The target is the B5 domain of the phenylalanine–tRNA ligase beta subunit from Helicobacter pylori. The binder, an antibody Fv, is modelled against a site formed by helices and their adjoining loops.

Target sequence: LKDRTLTFQLEDITEILGLAVEKEKIQGILKNLGFKVSVKEPNSKPQILEVIAPNFRHDIKTIQDIAEEILRFVGIDNLVS

Starting antibody: VH: QVQLQESGPGLVKPSETLSLTCTVSGFSSKDASDHWVRQAPGKGLEWLGVIILDNIVLYNTPFTSRLTISVDTSKNQFSLKLSSVTAADTAVYYCARKAYRENLHWGQGTLVTVSS VL: EIVLTQSPDFQSVTPKEKVTITCRASQSVSYFLHWYQQKPDQSPKLLIKHADKLDSGIPSRFSGSGSGTDFTLTINSLEAEDAATYYCQQIYTGSQTFGQGTKLEIK

The predicted pose of the binder on its target:
């Protein structure tokens, strides 16, 4: 089985979720879940993220799946007012 | 062609619950963030909340105790209930949907008046 | 809560002039700020997303700039149809907020 690689702009996550998430938080969340995250052009705008899902994460196929993983942490933080 | 339409009573009595439904012709709610925004007559826009990917609901802080947003995926509808209304809740209520790689779509808005 | 303060609240403008509207956030929202136009009796219309990206179908006379706490919407060579109320919106937090609005009228 091959690891699944997804490439997207930071703003794509914002479009899917309807709220922003900082790059560092995205990297931290995904790293803690076992993903590899890299920035292809770290000083460019827009920033391009490359995310490599472990091959046992067969549930990760699209950027929407990545956004849902991120949402679980960001949504919980924002529910506490 | 994506269209959103708000529906519900235009008049609600104080202390009762305001209930609105947004009916969408188009994408499933599982692929979208669905928002409610209101505007009191002559005033600015006020964001109420969102349901994201048919999953997480976020509310504007002042409304957390009174507002419920829900979705019925089988009918491609999402709804708003605002409890314990007062005259301050009189407004035009808009629904809006944003899906990935799609334009933001708004309903035309519906005026809800809170009055005895 | 992040408060967005627009300036000015109201401006009477002459066609063909350059118009600048500002939005100041009470804390950084990075570049996660949108601009909307709303004409009387109409739904809001998205103009600028992520501070400086023109939404599809929006005339090029509209532009946005800024990041952090200070943002600007510019209308280069105002047209009569641009008379409207303009709002900024931050989407940085889960409790999103709009600015109070800036109303533009034609002299």
């Amino acid at each position: 089985l091959k690891d699944r690689t997804l490439t997207f702009q930071l703003e794509d996550i914002t479009e899917i979720l309807g709220l922003a998430v900082e790059k560092e938080k995205i990297q931290g969340i995904l790293k803690n879940l076992g993903f590899k995250v890299s920035v292809k052009e770290p000083n460019s705008k827009p920033q391009i993220l490359e995310v490599i899902a472990p091959n046992f994460r067969h549930d990760i196929k699209t950027i929407q799946d990545i956004a849902e993983e991120i949402l679980r942490f960001v949504g919980i933080d924002n529910l506490v007012s | 062609q994506v269209q959103l339409q708000e529906s519900g009573p235009g008049l609600v009595k104080p202390s009762e619950t305001l209930s609105l439904t947004c009916t969408v012709s188009g994408f499933s709610s599982k692929d979208a963030s669905d928002h409610w925004v209101r505007q009191a007559p002559g005033k600015g826009l006020e964001w109420l909340g969102v349901i994201i990917l048919d999953n997480i609901v976020l509310y504007n802080t002042p409304f957390t105790s009174r507002l419920t947003i829900s979705v019925d995926t089988s009918k491609n509808q999402f709804s708003l209930k605002l409890s314990s209304v007062t005259a301050a809740d009189t407004a035009v209520y808009y629904c809006a949907r944003k899906a990935y790689r799609e334009n933001l779509h708004w309903g035309q808005g519906t005026l809800v008046t809170v009055s005895s | 809560e992040i408060v967005l303060t627009q300036s000015p609240d109201f401006q009477s403008v002459t066609p063909k002039e350059k118009v600048t509207i500002t939005c100041r956030a009470s804390q950084s929202v990075s570049y996660f700020l949108h601009w909307y136009q709303q004409k009387p009796d109409q739904s809001p219309k998205l103009l600028i997303k992520h501070a400086d990206k023109l939404d599809s179908g929006i005339p090029s006379r509209f532009s946005g700039s800024g990041s952090g706490t200070d943002f600007t919407l510019t209308i280069n060579s105002l047209e009569a149809e641009d008379a409207a109320t303009y709002y900024c919106q931050q989407i940085y937090t889960g409790s999103q907020t709009f600015g109070q609005g800036t109303k533009l009228e034609i002299k």

Antibody residues carry H: for the heavy chain or L: for the light chain, and residues without a prefix belong to the target. Numbering is sequential along each chain. The site combines acidic residues such as Glu15, Glu22 and Glu68 with hydrophobic ones such as Ile16, Leu17, Leu19 and Leu71.

All structures and effects here come from a structure prediction model, and real binding may differ. Each step is compared with the reference, the best design so far, beginning with the starting antibody.

## Step 1: A methyl group in CDR-L3

L:Thr93Ser leaves predicted binding about the same. Threonine and serine both merely graze Leu19, so the extra methyl group seems to contribute little. The starting antibody remains the reference.

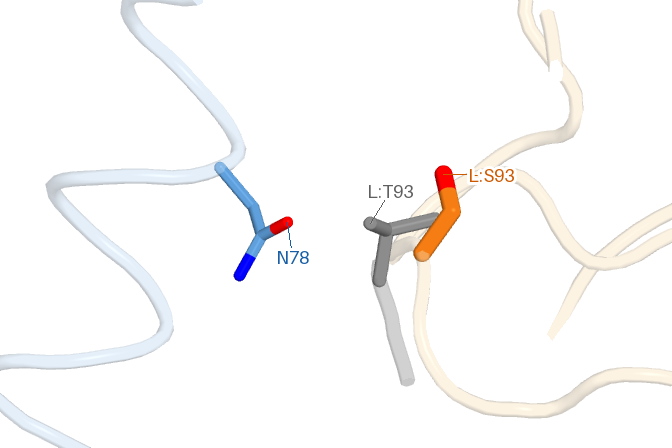
L:Thr93Ser is shown with Asn78, with the old side chain gray, the new one orange and the target blue. Only one of the repeated predictions is pictured each time, with dashes for its possible hydrogen bonds; the text counts only contacts that most of the models share.

## Step 2: Smaller residues in both chains

For H:Ser33Gly + L:Tyr92Ser, the predicted effect is negative. In the reference, H:Ser33 brushes Ile16, Leu17 and Gly18, while L:Tyr92 hydrogen-bonds to Glu22. The variant cannot be placed reliably on the target, so its contacts are unknown. Removing the tyrosine or loosening CDR-H1 with glycine could be responsible, and neither substitution is kept.

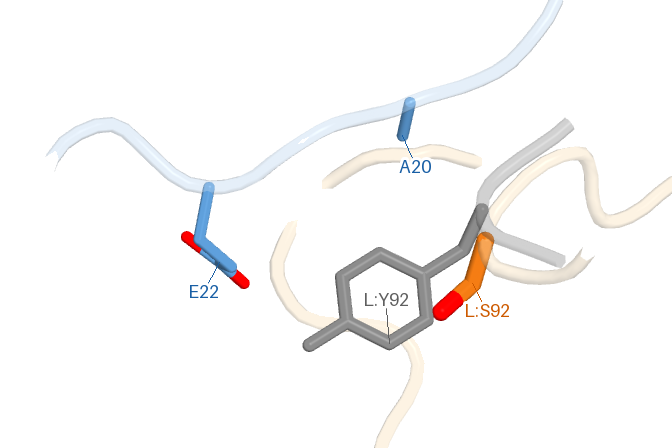
L:Tyr92Ser is shown with Ala20 and Glu22.

## Step 3: Charge and polarity in CDR-H1 and CDR-H2

H:Asp31Tyr + H:Ile52Thr + H:Asp54Arg is predicted to strengthen binding. Neither aspartate has a steady partner, whereas H:Tyr31 rests against Thr62 and Gln64, and H:Arg54 forms salt bridges with Asp65 and Glu68. H:Thr52 trades the isoleucine's contacts with Leu17 and Leu71 for a hydrogen bond to Glu68. The pose shifts, and H:Ser33 gains hydrogen bonds to the backbone of Ile16 and Leu17.

Shedding negative charge and adding hydrogen-bond donors plausibly suits this acidic surface, though the individual contributions are not separated here. This design becomes the reference.

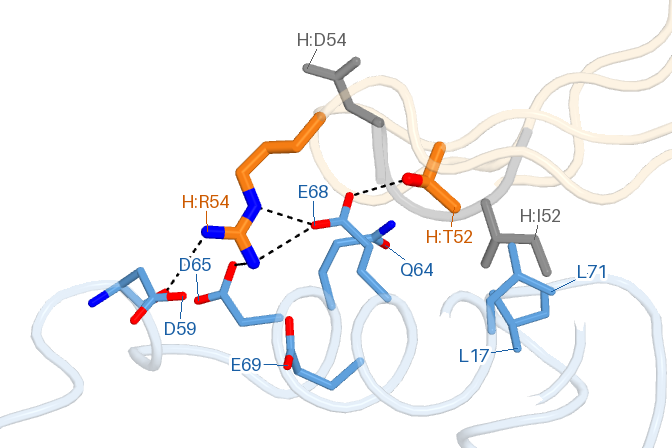
H:Ile52Thr + H:Asp54Arg is shown with target residues including Asp65, Glu68 and Leu71, with the old binder laid onto the new pose.

## Step 4: A longer side chain in CDR-H2

H:Val50Met is predicted to weaken binding. Valine lightly touches Leu17, Leu19 and Leu71. Methionine presses against Leu19, but the hydrogen bonds from H:Ser33 to the Ile16 backbone and from H:His35 to the Leu17 backbone disappear. The added bulk may push these partners apart, and valine stays.

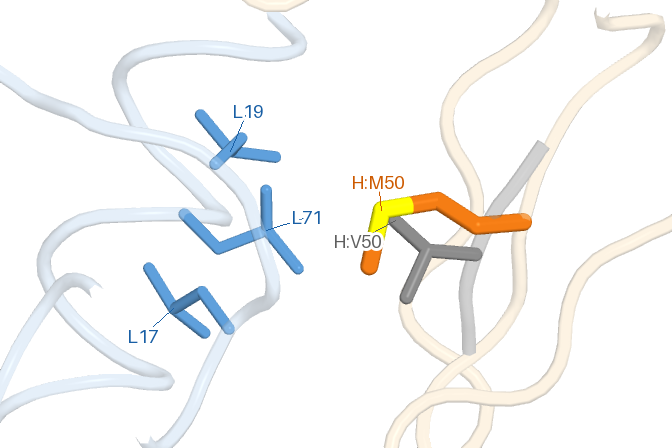
H:Val50Met is shown with Leu17, Leu19 and Leu71.

## Step 5: Arginine in CDR-H2

H:Leu53Arg has a positive predicted effect. Both side chains only skim Gln64 and Glu68, so direct contacts do not explain it. Longer-range attraction to the acidic surface may contribute. Elsewhere, H:Ser33 gains a backbone-to-backbone hydrogen bond with Ile16, and H:Lys98 meets Gly18. The arginine joins the reference.

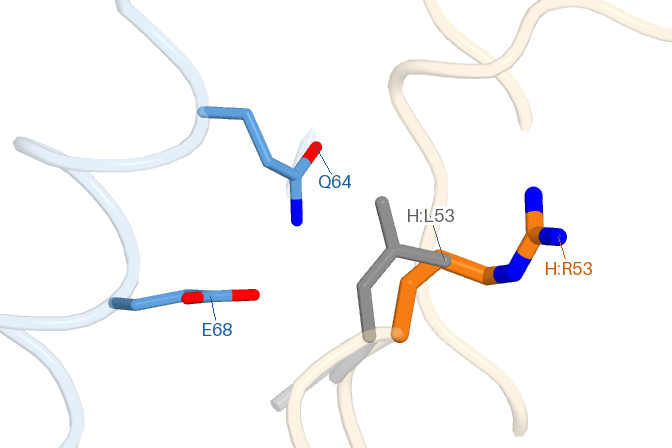
H:Leu53Arg is shown with Gln64 and Glu68.

## Step 6: Methionine and histidine

With H:Arg54Met + L:Phe32His, the predicted effect is negative. Methionine preserves the packing and backbone hydrogen bond to Glu68 but cannot form the salt bridges to Asp65 and Glu68. In CDR-L1, histidine lies against Ala20 just as phenylalanine does. The lost charge is therefore the likelier cause, although contacts with Ile63 and Lys25 also lapse. The reference stands.

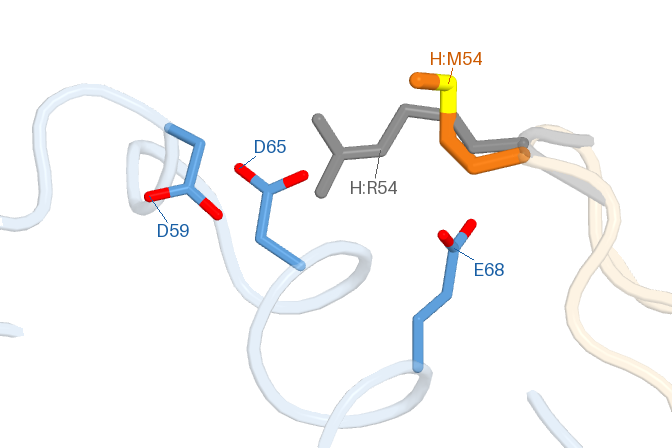
H:Arg54Met is shown with Asp59, Asp65 and Glu68.

## Step 7: CDR-H2, CDR-L1 and CDR-L3

H:Leu58Asn + L:Phe32Met + L:Gly94Ile is predicted to weaken binding greatly. H:Asn58 still meets Leu71 and adds a hydrogen bond to its backbone, L:Met32 still meets Ala20, and L:Ile94 settles against Val74. However, L:Thr93 loses its backbone bond with Ala20, and H:Arg54 loses its backbone bond to Glu68 while gaining a salt bridge to Asp59. Replacing the flexible glycine may distort CDR-L3, but that is not tested alone. The set is dropped.

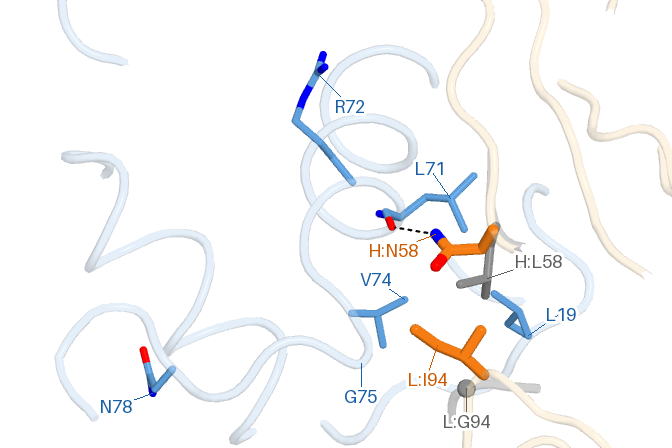
H:Leu58Asn + L:Gly94Ile is shown with target residues including Leu19, Leu71 and Val74.

## Step 8: Revisiting CDR-H1

The reversion H:Tyr31Asp has a negative predicted effect. The tyrosine spans Ile16, Thr62, Ile63 and Gln64, while aspartate reaches only Ile16, and H:Tyr100 also loses Ile63. This isolates one substitution from step 3 and suggests that a broad, neutral ring fits the patch better than a short acid. Tyrosine is retained.

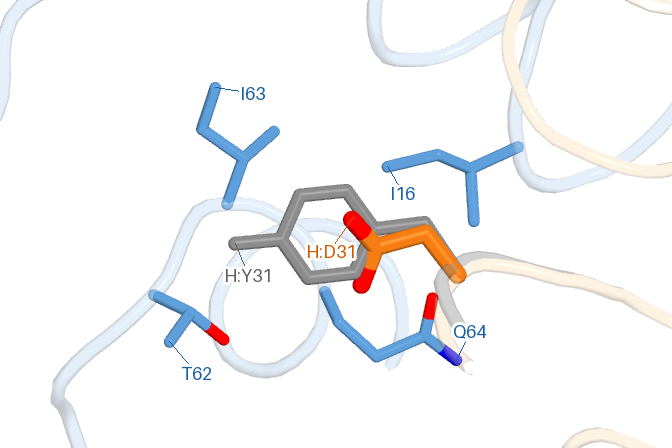
H:Tyr31Asp is shown with Ile16, Thr62, Ile63 and Gln64.

## Step 9: An amide in CDR-H1

For H:Lys30Gln, the predicted effect is neutral. Either residue makes only glancing contact with Gln64, so this peripheral charge appears to matter little. A contact between L:Thr93 and Lys25 is lost at no evident cost, and the reference is unchanged.

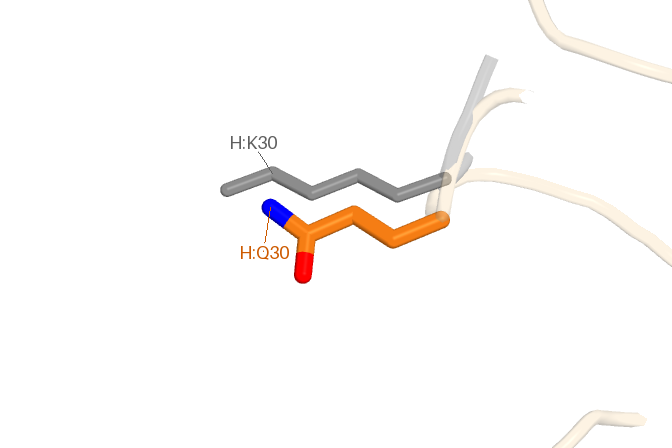
H:Lys30Gln is shown with no target residue close enough to draw.

## Step 10: Smaller side chains in CDR-H2

H:Arg53Ser + H:Tyr59Val is predicted to weaken binding. Serine skims Gln64 and Glu68 as arginine does, and neither H:Tyr59 nor its replacement has a steady target contact. The backbone-to-backbone bond between H:Ser33 and Ile16, gained in step 5, disappears. That fits an indirect role for H:Arg53, though the valine could also unsettle the loop. Both are discarded.

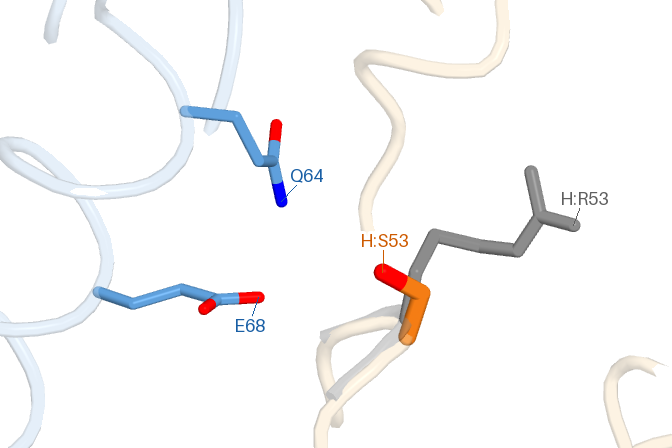
H:Arg53Ser is shown with Gln64 and Glu68.

## Step 11: A ring and an amide

The predicted effect of H:Ile56Phe + H:Lys98Asn is positive. Phenylalanine keeps the isoleucine's contacts with Glu68 and Arg72 but gives up Leu71, which H:Thr52 now reaches. In CDR-H3, asparagine stays against Gly18 while losing the lysine's salt bridge and hydrogen bond to Glu15. The backbone of H:Arg53 gains a bond to Glu68 as H:Arg54 loses its salt bridge there.

A better overall fit may outweigh the lost salt bridges, but neither substitution can be credited alone. Both enter the reference.

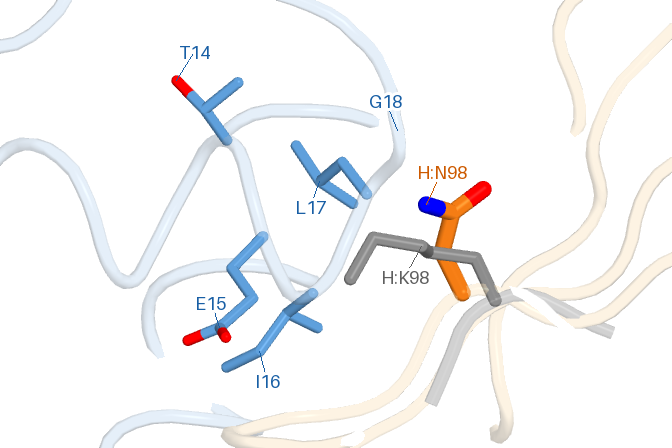
H:Lys98Asn is shown with the target stretch from Thr14 to Gly18.

## Step 12: Replacing small hydroxyl residues

H:Ser33Val + H:Thr52Tyr has a strongly negative predicted effect. Valine loses the serine's hydrogen bonds to the Ile16 backbone. Tyrosine bonds to the Leu17 backbone instead of Glu68, and H:Tyr31 comes away from Ile16, Thr62 and Ile63. Larger residues probably disturb the close fit of these loops, so the reference keeps serine and threonine.

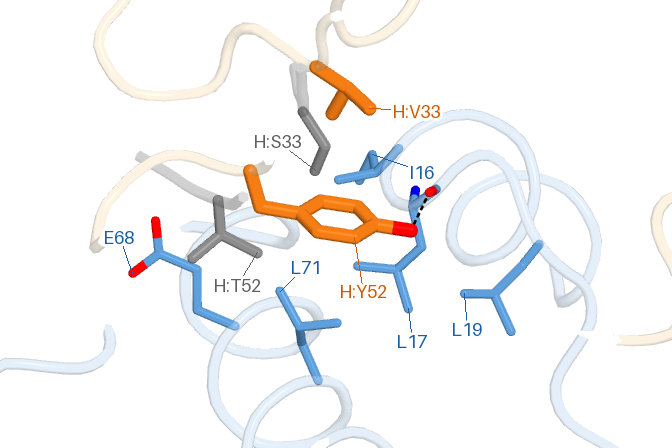
H:Ser33Val + H:Thr52Tyr is shown with Ile16, Leu17, Leu19, Glu68 and Leu71.

## Step 13: Revisiting CDR-H2 and CDR-H3

H:Thr52Ile + H:Arg53Tyr + H:Asn98Arg is predicted to weaken binding sharply. In a shifted pose, H:Ile52 touches Leu17, Leu19 and Leu71, and H:Tyr53 spreads over Ile16, Ala67, Glu68 and Leu71. Both positions lose their hydrogen bonds to Glu68, however, and H:Arg98 leaves Gly18 and hardly reaches Glu15. H:Tyr31 again loses Ile16, Thr62 and Ile63. The new hydrophobic contacts apparently cannot compensate, and the set is dropped.

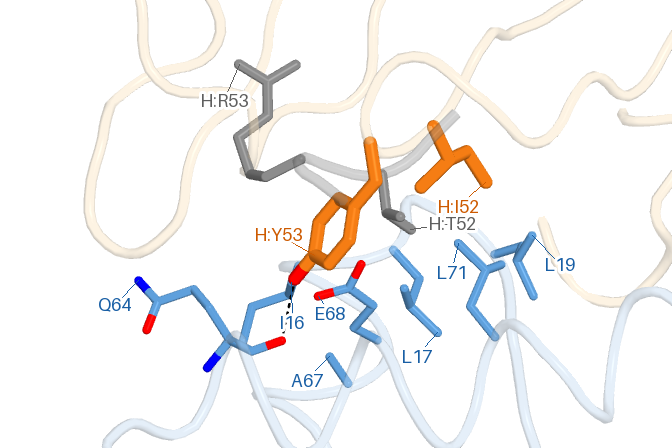
H:Thr52Ile + H:Arg53Tyr is shown with target residues including Ile16, Leu17, Glu68 and Leu71.

## Step 14: Redistributing positive charge

With H:Lys30Thr + H:Ala99Arg + L:Tyr92Lys, the predicted effect is strongly negative. The heavy-chain positions go from faint contacts to no steady ones. Despite its complementary charge, L:Lys92 only grazes Glu22, losing the tyrosine's hydrogen bond and packing. That loss may contribute, as may H:Tyr31 parting from Ile16. The reference stands.

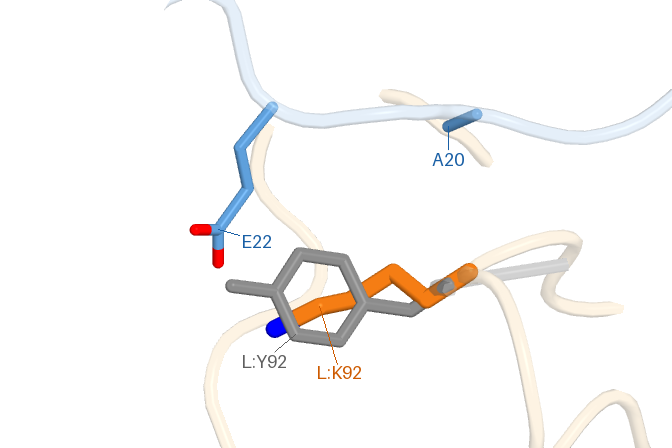
L:Tyr92Lys is shown with Ala20 and Glu22.

## Step 15: Basic residues and a tyrosine

H:His35Lys + H:Val50Tyr + L:Tyr92Arg is predicted to weaken binding greatly. L:Arg92 does form a salt bridge with Glu22, but H:Lys35 loses the histidine's bond to the Leu17 backbone and its contact with Gly18. H:Tyr50 lies against Gly18 and Leu19 instead of Leu71, and H:Tyr31 loses Thr62 and Ile63. As in step 4, crowding at H:50 is a possible cause. None of these is kept.

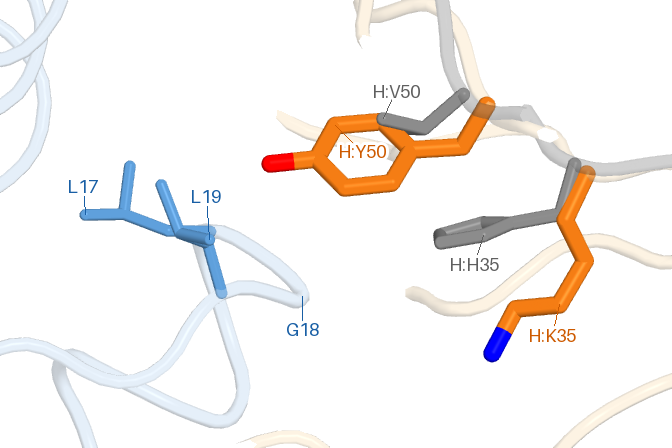
H:His35Lys + H:Val50Tyr is shown with Leu17, Gly18 and Leu19, with the old binder laid onto the new pose.

## Step 16: Glutamate in both chains

H:Phe56Glu + L:Ile91Glu has a strongly negative predicted effect. In the reference, H:Phe56 lies along Glu68 and Arg72, while L:Ile91 holds Ala20 through packing and a backbone hydrogen bond. No dependable pose emerges for the variant, so repulsion from the acidic site and lost packing remain conjectures. The pair is discarded.

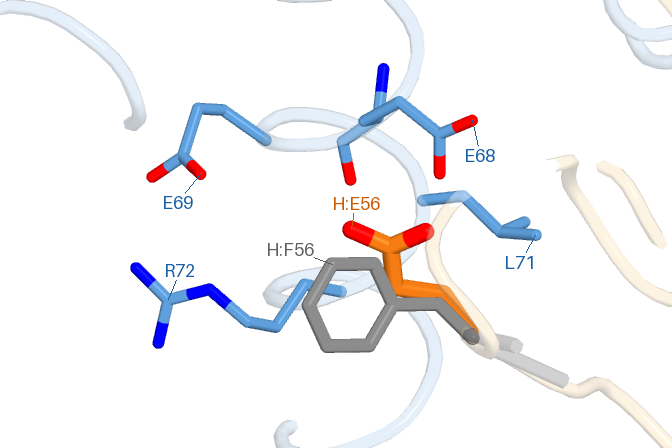
H:Phe56Glu is shown with Glu68, Glu69, Leu71 and Arg72, with the variant laid onto the reference pose.

## The resulting design

The best design is the reference from step 11, carrying H:Asp31Tyr + H:Ile52Thr + H:Leu53Arg + H:Asp54Arg + H:Ile56Phe + H:Lys98Asn. It is predicted to bind far better than the starting antibody, and its interface is modelled with confidence.

Final antibody: VH: QVQLQESGPGLVKPSETLSLTCTVSGFSSKYASDHWVRQAPGKGLEWLGVITRRNFVLYNTPFTSRLTISVDTSKNQFSLKLSSVTAADTAVYYCARNAYRENLHWGQGTLVTVSS VL: EIVLTQSPDFQSVTPKEKVTITCRASQSVSYFLHWYQQKPDQSPKLLIKHADKLDSGIPSRFSGSGSGTDFTLTINSLEAEDAATYYCQQIYTGSQTFGQGTKLEIK

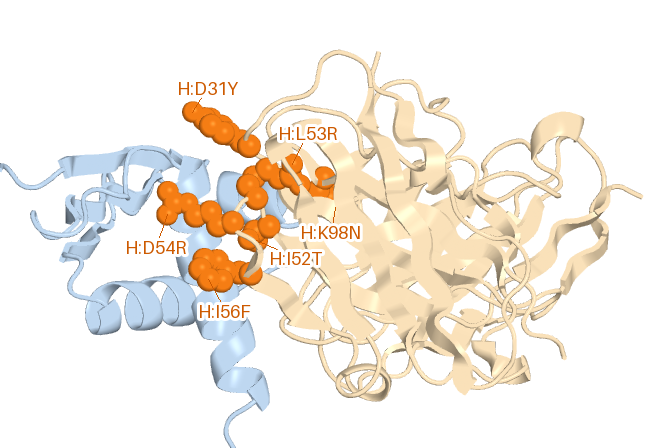
The final complex is shown with the target pale blue, the binder pale orange and the side chains that differ from the start as orange spheres.

## What this target wants

The predictions favor a broad aromatic side chain at H:31, covering Ile16 and Thr62 to Gln64, and a positively charged CDR-H2 facing Asp59, Asp65 and Glu68. Single substitutions support H:Tyr31 and H:Arg53. The salt-bridging H:Arg54, small polar H:Thr52, aromatic H:Phe56 and neutral H:Asn98 have support only in combinations.

They also favor hydrogen bonds to the target backbone from Ile16 to Ala20, supplied by H:Ser33, H:His35, L:Ile91, L:Thr93 and L:Gln96. A compact hydrophobic residue at H:50 appears to leave room for these bonds, and the preferred designs keep tyrosine at L:92 against Glu22.

The changes to avoid, on these predictions, are added acids facing the site, extra bulk at H:50, and probably larger residues at H:33, H:52 and L:94. A new salt bridge or hydrophobic contact seems a poor trade when it disturbs the backbone hydrogen bonds or pulls H:Tyr31 off its patch.